# Substitutions in a minibinder against a Comamonadaceae acyl-CoA dehydrogenase

The target was an acyl-CoA dehydrogenase from Comamonadaceae, possibly just one domain of it.

Target sequence: MNLVSTGAFDRLQQALTAELLRTIKAELEKVEAPEDLVEQLTGSIGFAVASLIDDAAGFQTDGESVSPLLTFLTSEQTLEFCGGNSYMHEYVHRLLPKLFHSEG

The 65-residue starting minibinder: MRRVRITITIEADGRVHRFEYEVPESEATPVTKRTLYYEAYLDLIENYGVTGRTRPKIEKELLNQ

Structure prediction before any mutation:
Amino acid sequence: MNLVSTGAFDRLQQALTAELLRTIKAELEKVEAPEDLVEQLTGSIGFAVASLIDDAAGFQTDGESVSPLLTFLTSEQTLEFCGGNSYMHEYVHRLLPKLFHSEG
Amino acid sequence: MRRVRITITIEADGRVHRFEYEVPESEATPVTKRTLYYEAYLDLIENYGVTGRTRPKIEKELLNQ
Repeated sequence: MNLVSTGAFDRLQQALTAELLRTIKAELEKVEAPEDLVEQLTGSIGFAVASLIDDAAGFQTDGESVSPLLTFLTSEQTLEFCGGNSYMHEYVHRLLPKLFHSEG
Repeated sequence: MRRVRITITIEADGRVHRFEYEVPESEATPVTKRTLYYEAYLDLIENYGVTGRTRPKIEKELLNQ
């Protein structure tokens, strides 16, 4: 298993962030949340979950600090990473308008 | 109940931006830090229009009376 950083990571984390936001939106719509709340909560929940994965504020379990490191399996033996923490959360504000104001 | 100061410092585009929040000690959790980081990040984007990567630092300090 090879851990590499080749520049493909940024496209992949943007795609994952978009899927995360679409997933949150769909779940909120399934329970018929008010329209204004769907966009607001998709943004805030999306950012919170993305920043958790990005290890922006850390977390602990049983007193032990844990550092998530996002990777993508891009071929049979290759894990792509960004050389450090991911930054999915930085894409939320850019992707959210496209999800709620895009025309096809 | 004791209170905690959470300081979020965001370096972006060669500038350093500082946001301070005060919460009860029971709320000074990683979950709260991420929620406050979102508020700080939105404020930063709205006021400065960041174009590059950001580098946050999130610290907490127990406040003595």

The site comprised a largely nonpolar helical patch around target F47, a loop from target A56 to F59, and a more polar stretch carrying target Y87, H89, E90 and H93. The binder met it mainly with its helix and the following loop.

All structures and outcomes here were computed, with each verdict resting on a predicted interface rather than an experiment. Each variant was made from the best design so far, called the reference, and compared with it. Residues belong to the binder unless marked as the target's.

## The strands and the loop after the helix

The first variant paired V4S, at a strand position with no lasting target contact, with T51K, where the loop threonine grazed target R94. It ranked higher and became the reference. S4 remained off the interface and K51 still only grazed target R94, so the contacts did not explain the gain.

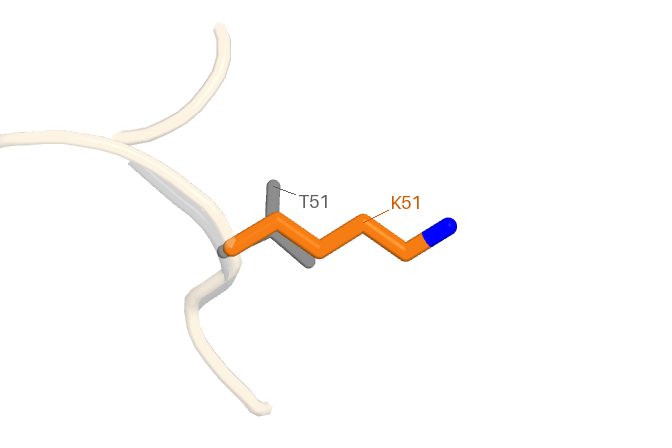
T51K, with the old side chain gray and the new one orange; target residues, blue in close-ups, are too distant to appear. Only one of the repeated predictions is pictured each time, with dashes for its possible hydrogen bonds; the text goes by what most predictions agree on, which may be fewer bonds.

H17Y and Y21F changed two strand residues that did not engage the target. Predicted binding was reduced. Neither replacement reached the target, but Y38 lost contact with target G43 and Y41 gained a hydrogen bond to the backbone of target E90. The altered strand may have shifted the helix.

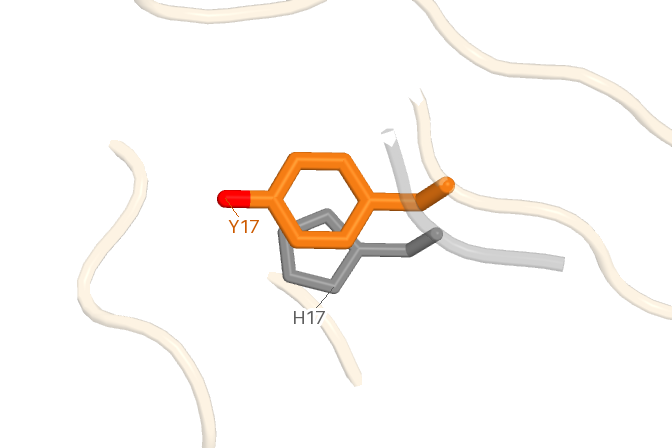
H17Y, with no target residue near enough to draw.

## The helix face and its surroundings

Y38M, Y41R and K51M came together. Y38 had rested against target G43, S44 and F47, Y41 against target F47 and E90, and K51 had brushed target R94. This variant was expected to be a much weaker binder, and it could not be placed reliably. Removing both aromatic rings beside target F47 was a plausible cause, though neither change was isolated.

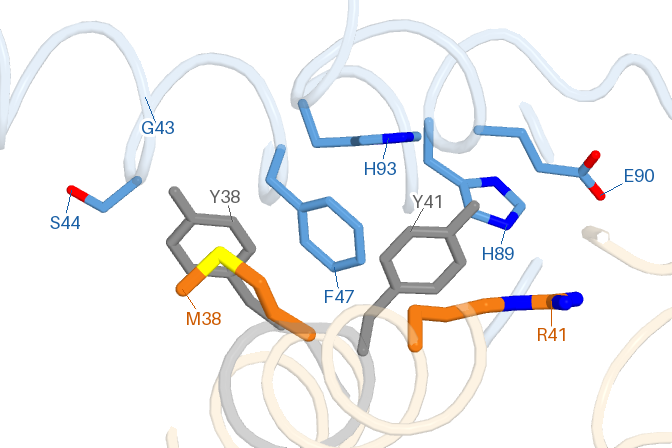
Y38M and Y41R with target G43, S44, F47, H89, E90 and H93.

P30Y replaced a proline lying against target G58 and F59, K33M a lysine touching target A57, and K57E a strand residue outside the interface. The combination was computed to be highly unfavorable, leaving the binding mode uncertain. A bulky tyrosine may have fitted poorly where the compact proline met the target loop.

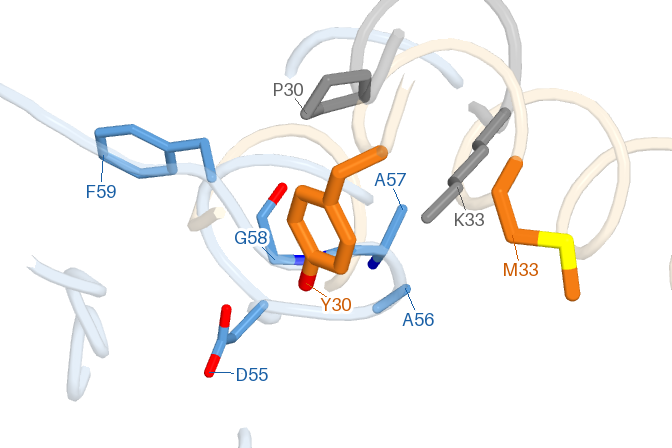
P30Y and K33M laid onto the reference pose, beside target D55, A56, A57, G58 and F59.

Neither S26R in a loop nor Y48H in the helix removed a steady target contact. The pair ranked lower. The new side chains formed none either, which left the loss unexplained.

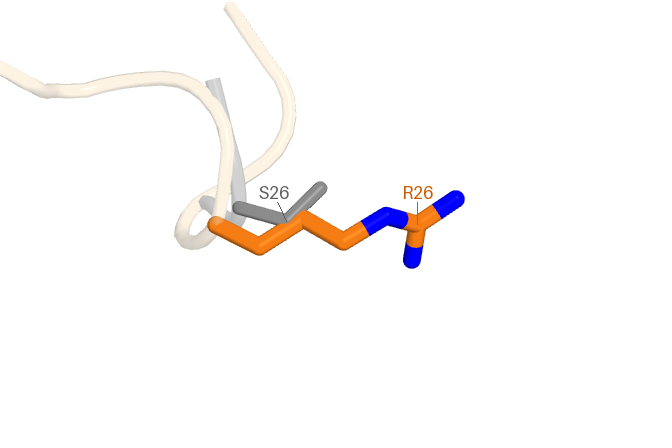
S26R, with no target residue in drawing range.

Y48H returned with I45V, which shortened a side chain resting on target H93. Together they were predicted to weaken binding. V45 kept that contact, H48 made none, and Y41 gained a hydrogen bond to the backbone of target E90. As the change common to two losses, Y48H was a suspect, but it was never tested alone.

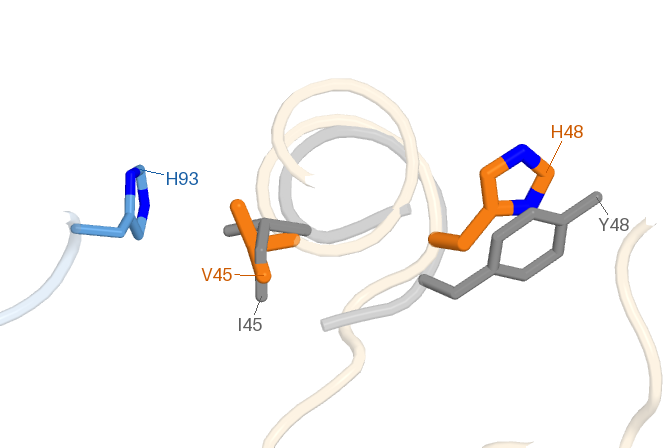
I45V and Y48H with target H93.

F19Y and L44A altered a strand and a helix position, both without regular target partners. The result was computed to be unfavorable. Both stayed off the target, while Y41 again bonded to the backbone of target E90, so that bond was no sign of improvement. Trimming leucine to alanine may have loosened the binder's own packing.

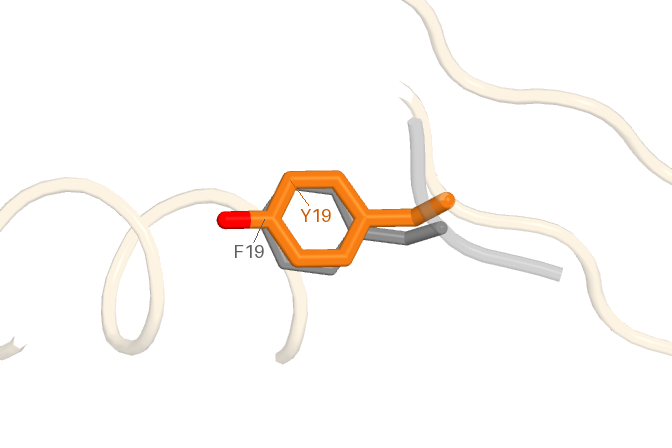
F19Y, with no target residue close enough to show.

Y38R replaced the ring covering target G43, S44 and F47, and V50I enlarged a loop residue that skimmed target R94. Predicted binding was reduced. R38 retained target S44 and F47 but lost G43, I50 had no steady contact, and the K51 backbone gained a hydrogen bond to target R94. A flat ring probably covered this patch better than flexible arginine or the earlier methionine.

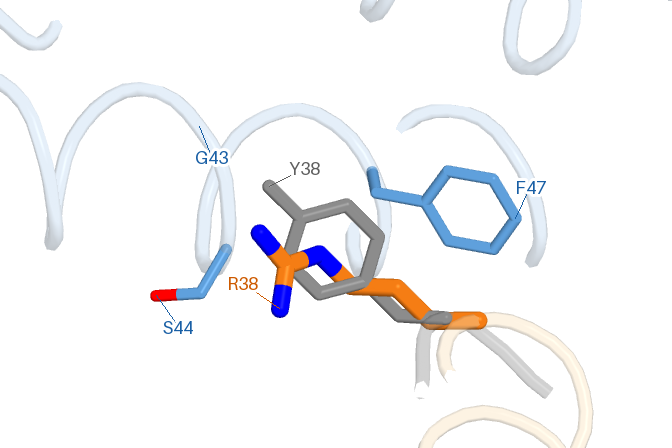
Y38R against target G43, S44 and F47.

K33H and I45T changed the residues touching target A57 and H93, respectively. The variant ranked far lower and had no dependable pose. Threonine resembles valine in shape but is more polar, and histidine lacks lysine's long aliphatic stem, so either could have disturbed packing.

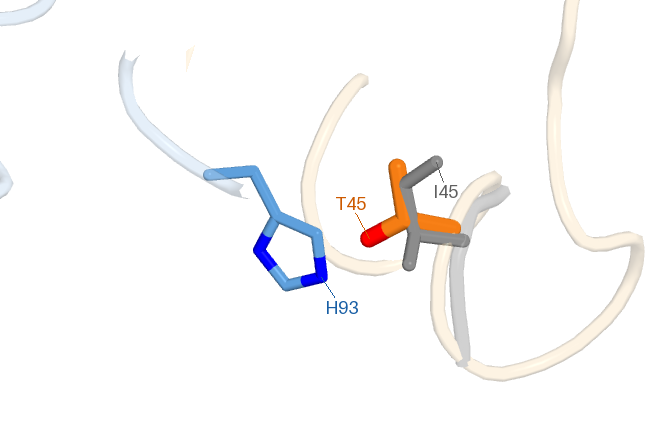
I45T beside target H93.

Next came Y37T, Y41N and V50Y. Y37 had packed against target F47, A56 and H89 and hydrogen-bonded to that histidine; Y41 had met target F47 and E90, and V50 had just reached target R94. The set was predicted to weaken binding sharply, and no convincing complex emerged. Short polar side chains probably could not fill the space of the two tyrosines.

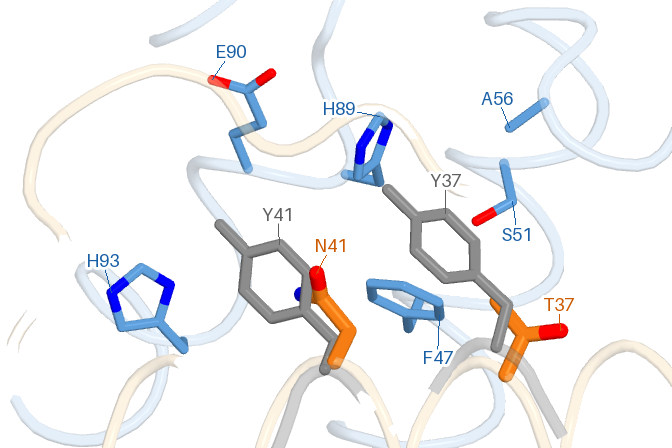
Y37T and Y41N with target F47, S51, A56, H89, E90 and H93.

F19Y and E39P, at positions off the interface, were combined with I45V at the contact with target H93. Predicted binding improved, and all three were carried forward. V45 still touched target H93, now joined by L42 and E46, while Y19 and P39 made no steady contact. Proline usually disrupts helices, but here it may have bent this one toward the histidine. That remained a guess: the other two substitutions had appeared in lower-ranking variants, but with different partners.

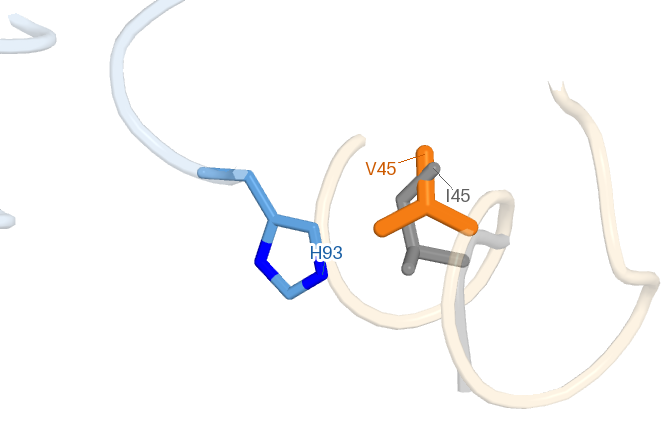
I45V next to target H93.

T35R in the helix and R55E in a strand replaced residues with no persistent target contact. This design was expected to be a stronger binder and became the reference. Neither new residue engaged the target, so the contacts offered no explanation, although the redistributed charge might have mattered.

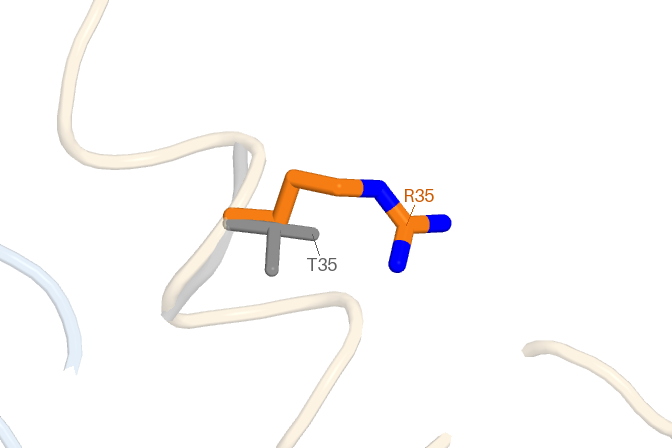
T35R, with no target residue near enough to appear.

## Hydrogen bonds, the salt bridge and the interface rim

R34E reversed the charge of an arginine that lay across target S51, L52 and A57 and hydrogen-bonded to the backbone of target G58. Its companion, P56I, replaced a proline in light contact with target A56. Predicted binding was greatly reduced, with no trustworthy placement. Glutamate is shorter and its side chain cannot donate a hydrogen bond to a backbone carbonyl, a likely problem, though losing the rigid proline may also have contributed.

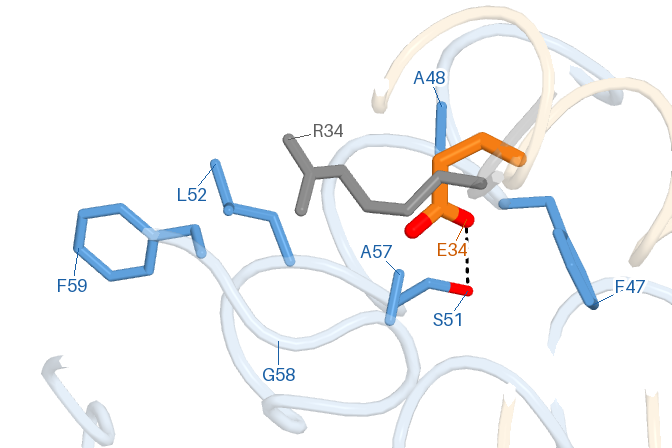
R34E with target F47, A48, S51, L52, A57, G58 and F59.

Y37L removed the tyrosine that touched target F47, S51, A56 and H89 and hydrogen-bonded to the last, while E46H changed a neighbor of target H93. The pair ranked far lower. L37 kept only target F47 and H46 had no steady contact. Y41 picked up target H89, but P30 lost target F59 and L42 lost target H93. Hydrophobicity alone seemed a poor replacement for tyrosine's reach and hydroxyl, although E46H could have shared the blame.

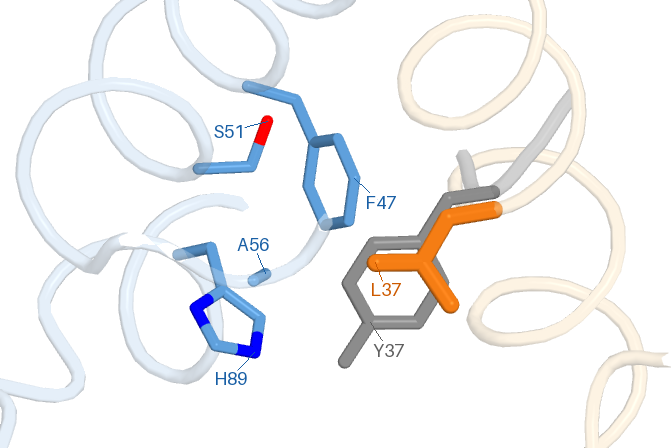
Y37L with target F47, S51, A56 and H89.

Y41N again removed the ring against target F47 and E90, now alongside R53H, whose arginine had leaned on target Y87 and formed a salt bridge with target E90. This was computed to be strongly unfavorable, and the pose was unresolved. Histidine, shorter and mostly neutral, was unlikely to sustain the bridge, so target E90 may have lost two partners at once.

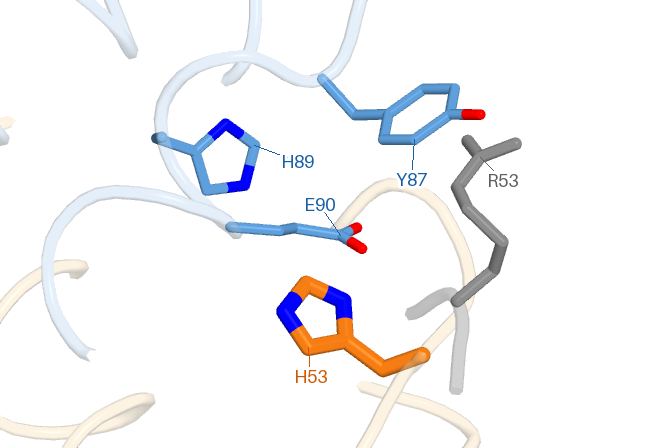
R53H laid onto the reference pose, with target Y87, H89 and E90.

P30V, R34K and Y37A changed the proline against target G58 and F59 and the residues hydrogen-bonded to target G58 and H89. The variant was expected to be a far weaker binder and could not be docked with confidence. Lysine kept the charge but not arginine's broad guanidinium group, and alanine removed the ring altogether; any of the three changes could have contributed.

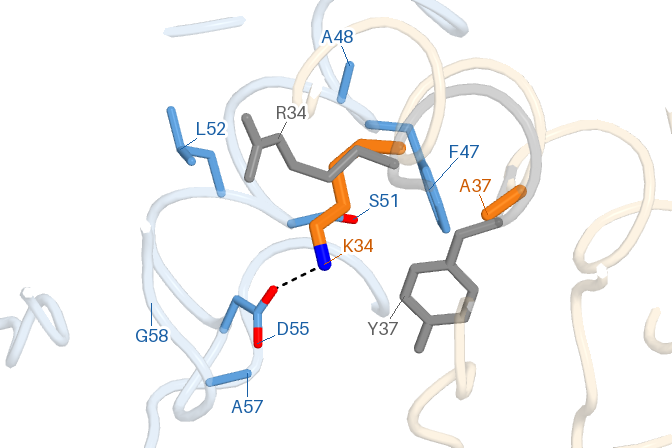
R34K and Y37A with target F47, A48, S51, L52, D55, A57 and G58.

E46Y replaced the glutamate against target H93, and I58Y a strand residue that brushed target A56 and A57. They were predicted to weaken binding. Y58 settled against target A57 and Y41 reached target H93, which Y46 only grazed. Meanwhile K33 lost target A57 and L42 lost target H93, suggesting that the larger rings displaced existing contacts.

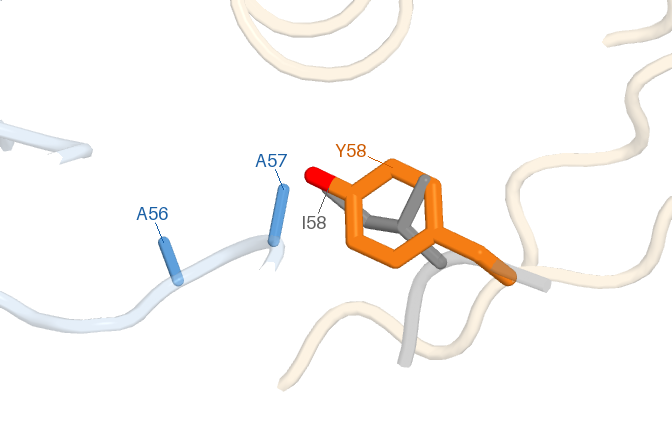
I58Y beside target A56 and A57.

## The interface as a whole

The best design carried V4S, F19Y, T35R, E39P, I45V, T51K and R55E. It ranked far higher than the start, with a confidently predicted interface.

Final sequence: MRRSRITITIEADGRVHRYEYEVPESEATPVTKRRLYYPAYLDLVENYGVKGRTEPKIEKELLNQ

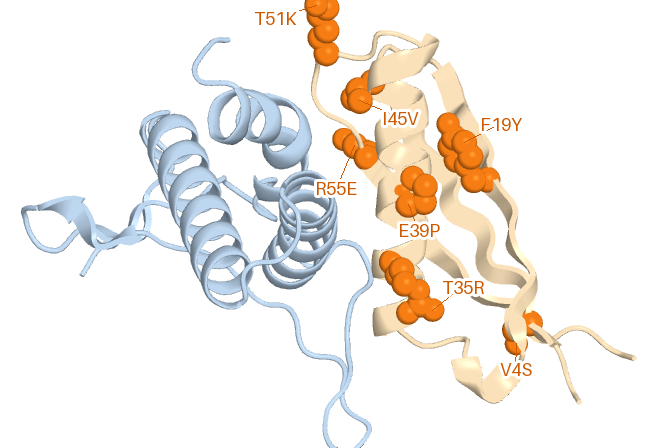
The final complex, with the target pale blue, the binder pale orange and side chains that differ from the start as orange spheres.

The predictions favored aromatic rings at binder positions 37, 38 and 41 around target F47, with Y37 also hydrogen-bonding to target H89. Along the target loop they favored compact P30, long-chained K33 and an arginine at 34 reaching the backbone of target G58. Target E90 was served by a salt bridge from R53 and hydrogen bonds from T54, and target H93 by aliphatic L42 and V45 together with E46.

Because substitutions always came in groups, these preferences were inferences. The predictions argued against replacing the central tyrosines or the two contacting arginines, placing a polar residue at 45, or adding bulky rings at 30, 46 and 58. They favored keeping the central contacts while varying the scaffold around them, though changes away from the interface could lower predicted binding as well as raise it.